# Side-chain replacements in a minibinder against an *Agathobacter rectalis* resolvase

The target is a resolvase from *Agathobacter rectalis*, possibly a single domain of the full protein. The site addressed here combines the face of a helix with a neighbouring loop and strand, mixing hydrophobic and charged side chains.

Target sequence: MGKAKKKRNMMREEIPCIVFLSSNENKDEELAEKKENRQFKYIYDYAKAHGLVPVRIARRGCMSQNVCNQMFERCLSLMYKGKARAVVVANMASISSSMCDAYKKIGLINENGFKIFSVDEGELKLNLIGFKEEQNIEEKR

Starting minibinder, 65 residues: LEEELAKAILKSVKKGKAKSKKEGLKGLEIIADMLADDVDEEEKKKLEEAAEEVKKIIKEKFPKQ

Predicted structure:
Amino acid sequence: MGKAKKKRNMMREEIPCIVFLSSNENKDEELAEKKENRQFKYIYDYAKAHGLVPVRIARRGCMSQNVCNQMFERCLSLMYKGKARAVVVANMASISSSMCDAYKKIGLINENGFKIFSVDEGELKLNLIGFKEEQNIEEKR
Amino acid sequence: LEEELAKAILKSVKKGKAKSKKEGLKGLEIIADMLADDVDEEEKKKLEEAAEEVKKIIKEKFPKQ
């Protein structure tokens, strides 16, 4: 009876994720590709250690920040469609060249019940929402 | 959303001063990935049109390299 638990033994719940590769190299596709390959190796090792299963890979390449922004929004759409439950990046700079914009994107993912992870920083959560603490509790309603 | 990504790709390929064919091919790769998803017919036509425009730009800028 307890022998066929291979599925449970593989483990802990594995989270399907989108690997988002962005090096901010928008002038040289070859350099962008090299940096993205390095990011993928870091992300792959992180994903294995944290129960994340890459099901889609989004590579920005030498595309502009505007394309990068639209690709990120597509990741959110794919998660809404149930294709994945998290996004994984190598570092904060992969999300956007602007930290303000990066925090917006993190917040969007968090607000929609999905997760975003960075190899450099771990799971990214927007703590700014917690500053308003007048009523503890019940903010979910 | 897919249409906006396709438009952004087309703009980027046009402005990229594409120093190599790889920039345009990357744009086509992204559009093809969107076409593999379930998109409605109207959006599919727009994505296909954007892909054709990117192909034209590649041929124009890198003819038979």

All structures and binding outcomes described here come from computational prediction, and none has been measured.

The starting binder presents two helices to the target. On the first, Leu5, Ala8 and Ile9 together cover target Val67, Gln70 and Met71. On the second, Lys26 hydrogen-bonds to the backbone of target Arg59, Ile30 rests against target Met63 and Met71, and Asp33 forms a salt bridge with target Arg74. Just beyond, binder Asp37 pairs with target Arg56 and Arg74. Each round makes one or more replacements in the incumbent, the best design so far, and is judged against it.

## Round 1: D38Q

Carrying D38Q, the binder is predicted to attach less firmly. Binder Asp38 lies in a loop and has no lasting contact with the target, yet the variant cannot be placed reliably. The contacts do not explain the loss, although removing negative charge near an arginine-rich surface may contribute. The starting design remains the incumbent.

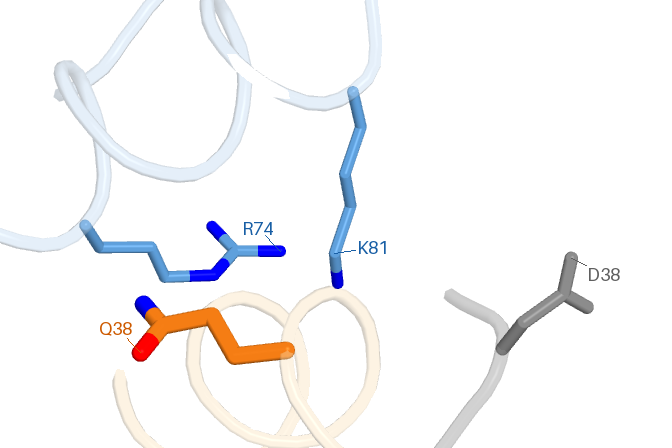
D38Q, overlaid on the earlier design's pose near target Arg74 and Lys81, with the old side chain gray, the new one orange and target residues blue. Here and below, any dashes link polar atoms that lie close in one sampled model; the discussion ignores those that don't recur across predictions.

## Round 2: E4Y

For the E4Y variant, we would expect binding on par with the incumbent's. Glutamate and tyrosine alike only graze target Gln70 from the binder's first helix, so the ring apparently finds little surface to bury. The replacement is not kept.

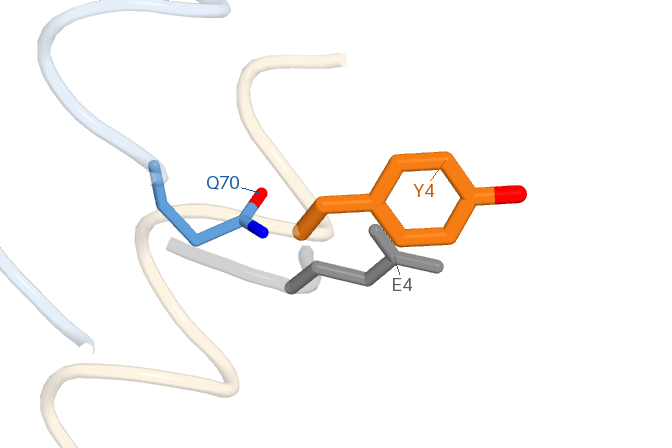
E4Y beside target Gln70.

## Round 3: S12D

S12D is expected to strengthen the complex greatly. Ser12, on the binder's first helix, only brushes target Met63, Ser64 and Val67. Aspartate hydrogen-bonds to both the backbone and side chain of target Ser64 and settles against that residue and Val67. A carboxylate can accept hydrogen bonds from a backbone amide and a hydroxyl together, which plausibly anchors the helix to this loop. The variant becomes the incumbent.

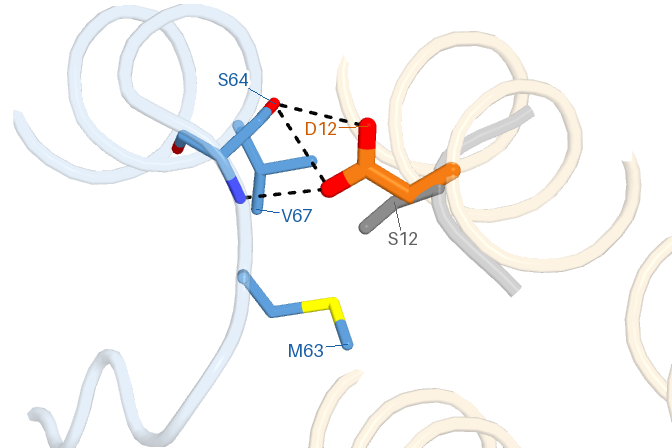
S12D with target Met63, Ser64 and Val67.

## Round 4: L1M

The computed result for L1M is essentially unaltered binding. Leucine at the binder's amino terminus lies against target Glu73. Methionine also reaches target Ser77, while binder Glu2 gains a salt bridge to target Arg74. These additions at the rim seem to count for little, and Leu1 stays.

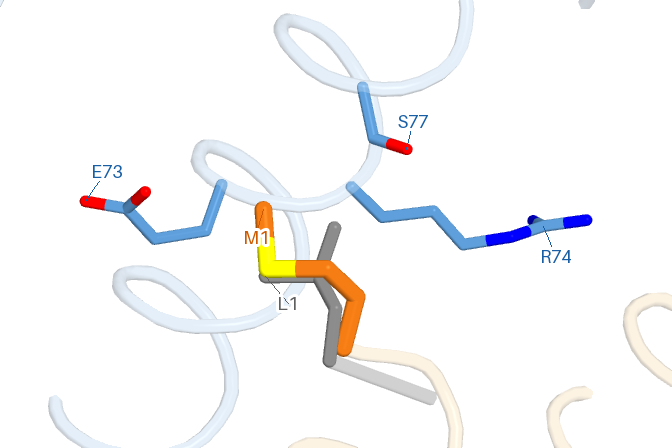
L1M with target Glu73, Arg74 and Ser77.

## Round 5: D12E

Predicted binding deteriorates after D12E. Glutamate keeps the charge and the hydrogen bonds to target Ser64, but leans on target Met63 in place of Val67. Binder Ala8 also parts from target Val67, and binder Ile9 from target Met63. The extra methylene probably preserves the hydrogen bonds at the expense of the helix's close fit. Asp12 is retained.

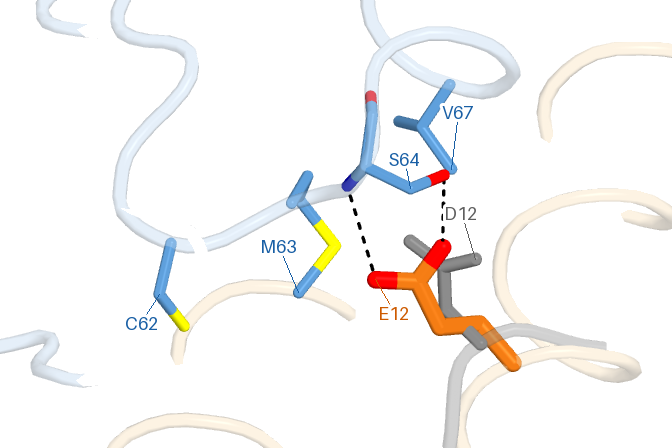
D12E with target Cys62, Met63, Ser64 and Val67.

## Round 6: E4S

Carrying E4S, the binder is predicted to attach about as firmly as the incumbent. Serine, like glutamate, scarcely meets target Gln70. Acidic, aromatic and small polar side chains thus fare alike at binder position 4, suggesting that it contributes little. The incumbent stands.

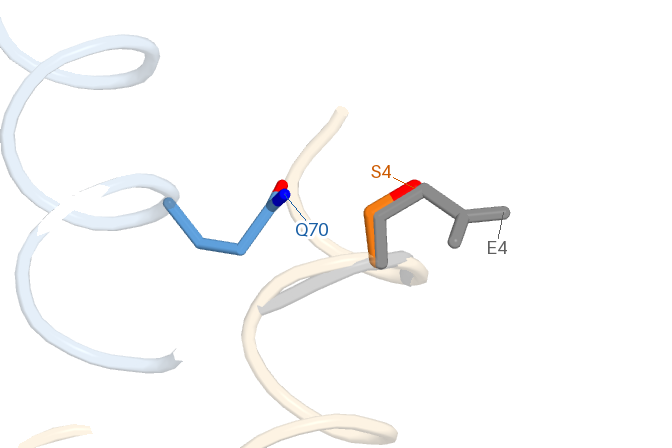
E4S beside target Gln70.

## Round 7: L5Q, A8Q, D12Y and D37Y

For the variant with L5Q, A8Q, D12Y and D37Y, we would expect far weaker binding. In the incumbent, Leu5 lies against target Gln70 and Met71, Ala8 against target Val67, and the two aspartates hold target Ser64, Arg56 and Arg74. The variant has no dependable bound arrangement and is discarded. Polar groups on a hydrophobic face and the loss of both carboxylates could each be costly, but their effects cannot be separated here.

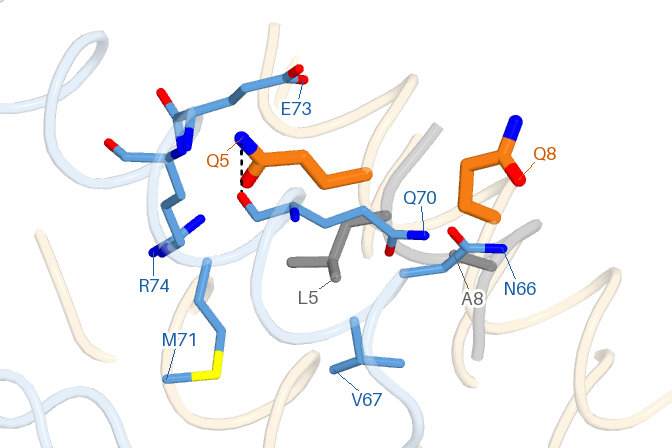
L5Q and A8Q near target Val67, Gln70, Met71 and Arg74.

## Round 8: E4K, K26L, I30V and M34V

Together, E4K, K26L, I30V and M34V are expected to weaken the complex greatly. Binder Glu4 is peripheral, but on the second helix Lys26 bonds to the backbone of target Arg59, Ile30 meets target Met63 and Met71, and Met34 lies along target Arg74. Leucine has no side-chain hydrogen-bond donor, and the shorter valines may leave gaps. The variant's placement is too uncertain to confirm either idea, and it is dropped.

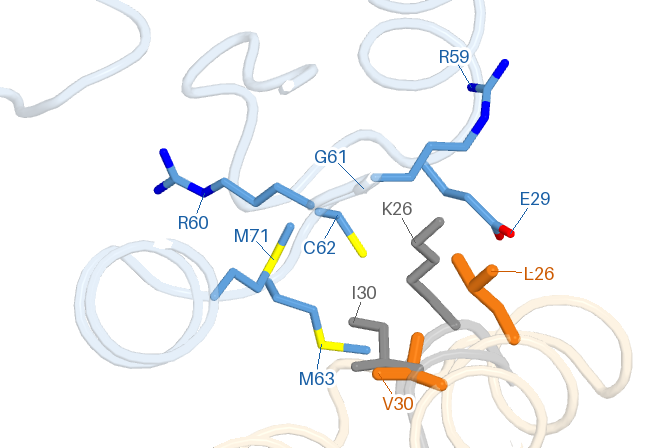
K26L and I30V near target Glu29, Arg59, Met63 and Met71.

## Round 9: A8I, D12H, E23N and D33S

The computed result for A8I, D12H, E23N and D33S is much weaker binding. The replacements enlarge the alanine facing target Val67, remove the carboxylates that engage target Ser64 and Arg74, and shorten the side chain against target Cys62 and Met63. No trustworthy binding geometry emerges, and no single replacement can be blamed. None is kept.

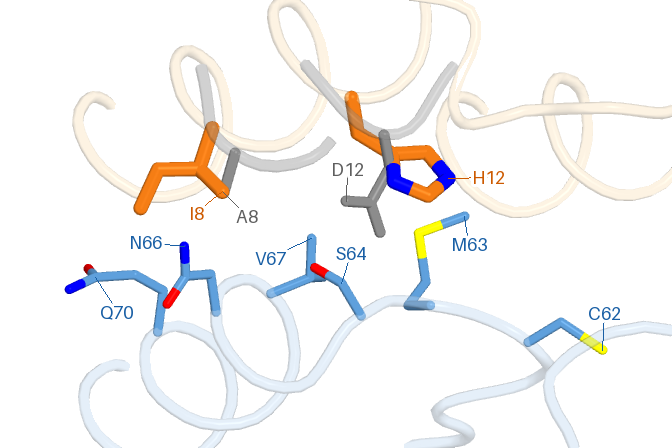
D12H and A8I near target Met63, Ser64, Val67 and Gln70.

## Round 10: G27W

Modelled binding deteriorates sharply after G27W. Gly27, on the binder's second helix, hardly reaches target Met63, whereas tryptophan presses against it. Binder Lys26 gains a salt bridge to target Glu33, but binder Lys22 loses its contact with target Glu29 and its salt bridge to Glu30. Binder Asp12 no longer nestles against target Ser64, and binder Glu23 approaches the like-charged target Glu29. The bulky indole seems to wedge the interface out of register, and glycine stays.

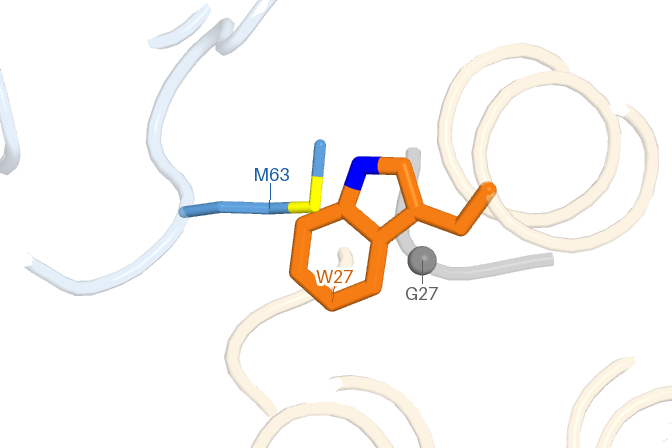
G27W beside target Met63.

## Round 11: K22L, K26F, D33E and D37Y

Carrying K22L, K26F, D33E and D37Y, the binder is predicted to attach far less firmly. The incumbent's two lysines face the acidic region around target Glu29, while its two aspartates face the target's arginines. The variant loses three of these charges, lengthens the side chain bearing the fourth, and finds no well-defined position on the target. Poorer charge complementarity is a likely, though unisolated, cause. The incumbent stands.

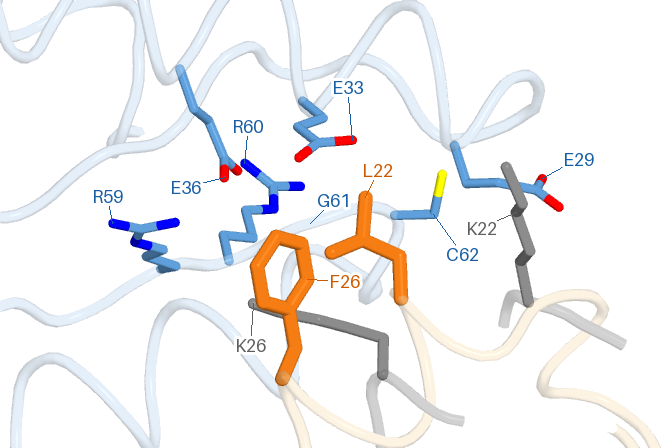
K26F and K22L near target Glu29, Glu33 and Arg59.

## Round 12: D37N

For the D37N variant, we would expect weaker binding than the incumbent's. Asparagine preserves the shape of this binder loop residue but removes its charge, and the salt bridges to target Arg56 and Arg74 give way to a hydrogen bond with Arg56. Binder Glu2 switches from target Lys81 to Arg74, binder Asp38 pairs with target Lys83, and binder Lys26 nears the like-charged target Arg59. The new pairings apparently cannot replace a charge shared between the arginines, and Asp37 is retained.

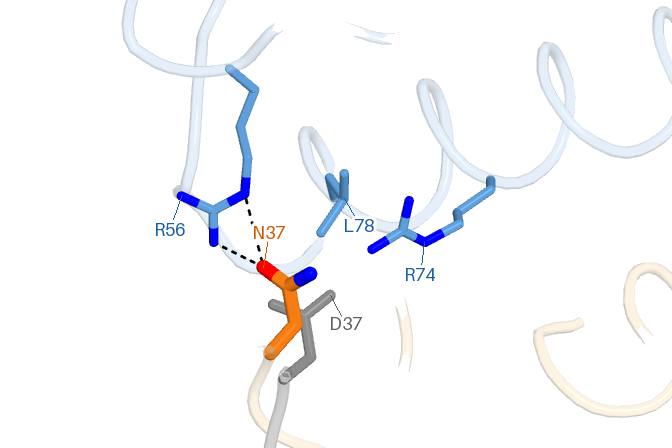
D37N with target Arg56, Arg74 and Leu78.

## Round 13: D37Q

D37Q is expected to weaken the complex. Glutamine forfeits the salt bridges and merely rests against target Arg56, although binder Glu2 and Asp38 again pair with target Arg74 and Lys83, respectively. Neutral amides of both lengths fall short, which points to charge as the useful property. The replacement is rejected.

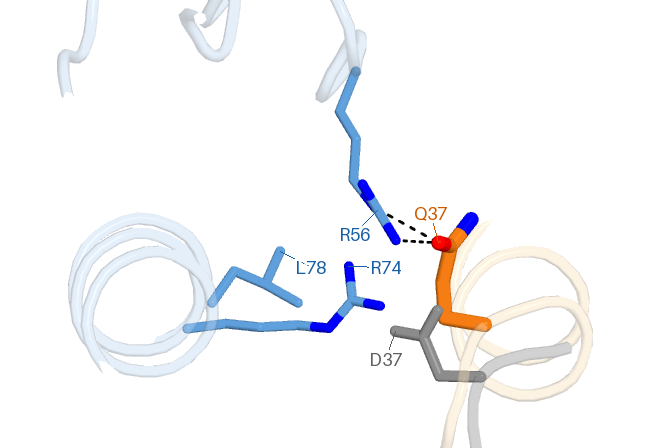
D37Q with target Arg56, Arg74 and Leu78.

## Round 14: D12Y

The computed result for D12Y is weaker binding. Tyrosine lies against target Met63 and hydrogen-bonds to the backbone of target Cys62, giving up the bonds to Ser64. Binder Glu2 gains a salt bridge to target Arg74, but binder Ile9 loses target Met63 and Val67. As with glutamate, a larger side chain appears to unseat the first helix, so Asp12 stays.

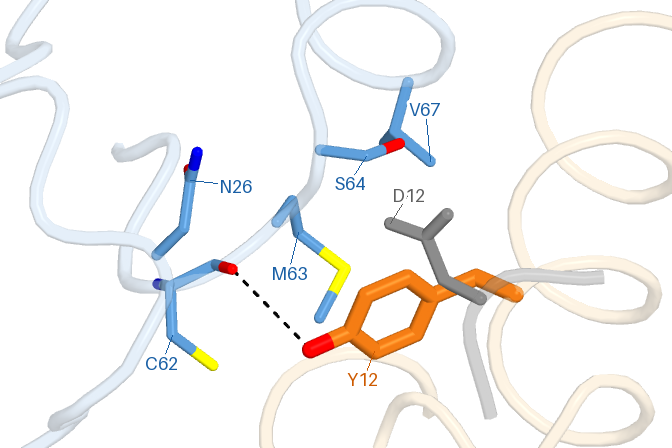
D12Y near target Cys62, Met63, Ser64 and Val67.

## Round 15: E2K, I9L, M34K and D37E

After E2K, I9L, M34K and D37E, predicted binding deteriorates severely. Lysines replace a glutamate paired with target Lys81 and a methionine lying along target Arg74, plausibly causing repulsion. The other replacements reshape the side chain against target Met63 and Val67 and lengthen the one bridging target Arg56 and Arg74. The variant cannot be positioned with confidence, so individual effects remain unknown. It is discarded.

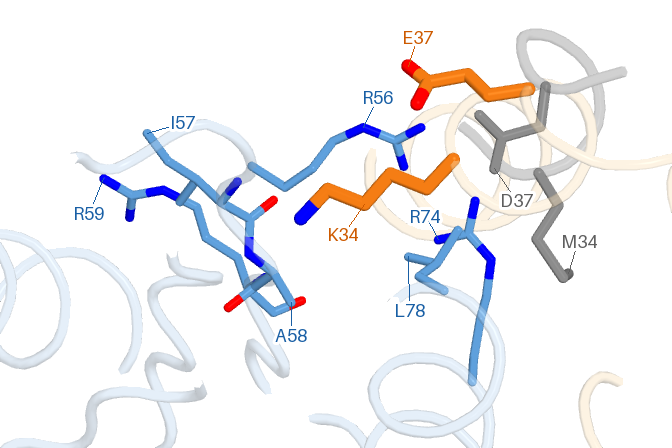
M34K and D37E, overlaid on the earlier design's pose near target Arg56, Arg59, Arg74 and Leu78.

## Round 16: A18L, E23Q, K26H and V39I

Carrying A18L, E23Q, K26H and V39I, the binder is predicted to attach far more firmly. On its second helix, Gln23 keeps the glutamate's contacts with target Cys62 and Met63. Binder His26 retains the contacts with target Glu29 and Arg59, including the backbone hydrogen bond, while releasing Gly61 and Met63. Binder loop positions 18 and 39 make no persistent target contact before or after.

Elsewhere, binder Lys19 now hydrogen-bonds to the backbone of target Asn26 and lies against target Lys27. Binder Lys22 moves its salt bridge from target Glu30 to Glu33, and binder Ile9 leaves target Met63. The broader footprint may explain the gain, but no single replacement can be credited. All four pass into the new incumbent.

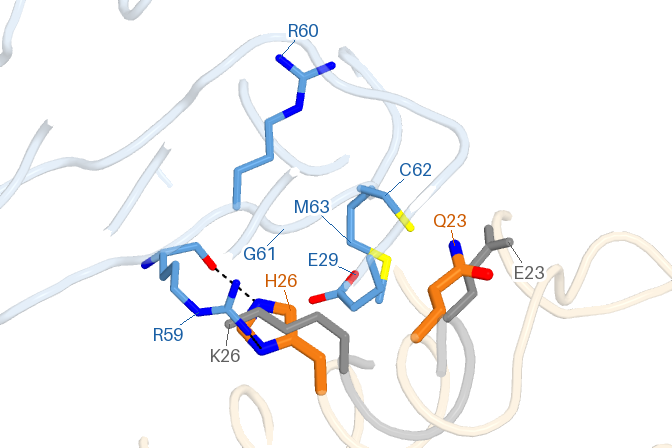
K26H and E23Q near target Glu29, Arg59, Cys62 and Met63.

## The resulting design and what the target favors

The best design combines S12D, A18L, E23Q, K26H and V39I, and is predicted to bind far more strongly than the starting binder, with a confidently modelled interface.

Final sequence: LEEELAKAILKDVKKGKLKSKKQGLHGLEIIADMLADDIDEEEKKKLEEAAEEVKKIIKEKFPKQ

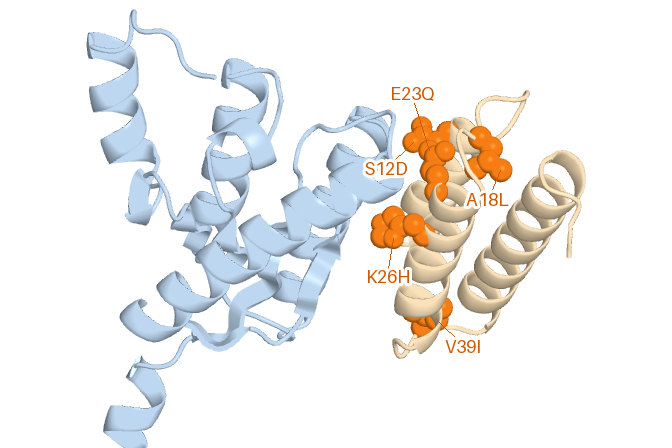
The final complex, with the target pale blue, the binder pale orange and side chains that differ from the start as orange spheres.

The predictions most clearly favor two binder aspartates: Asp12, a short hydrogen-bond acceptor for target Ser64, and Asp37, a negative charge between target Arg56 and Arg74. The favored design also keeps nonpolar Leu5, Ala8, Ile9 and Ile30 over target Val67 and Met71, with binder Asp33 and Met34 against target Arg74 and binder Glu2 paired with target Lys81. At the other end, it offers Lys19 and Lys22 to the target segment from Asn26 to Glu33, and polar Gln23 and His26 to the stretch from Arg59 to Met63. Support for these further positions comes only from contacts and combined replacements.

Binder positions 1 and 4 tolerate the replacements tried without predicted benefit. The predictions disfavor larger side chains at binder position 12, neutral amides at 37, glutamine at 38 and bulk at 27, where a new contact appears to cost the fit of the surrounding interface.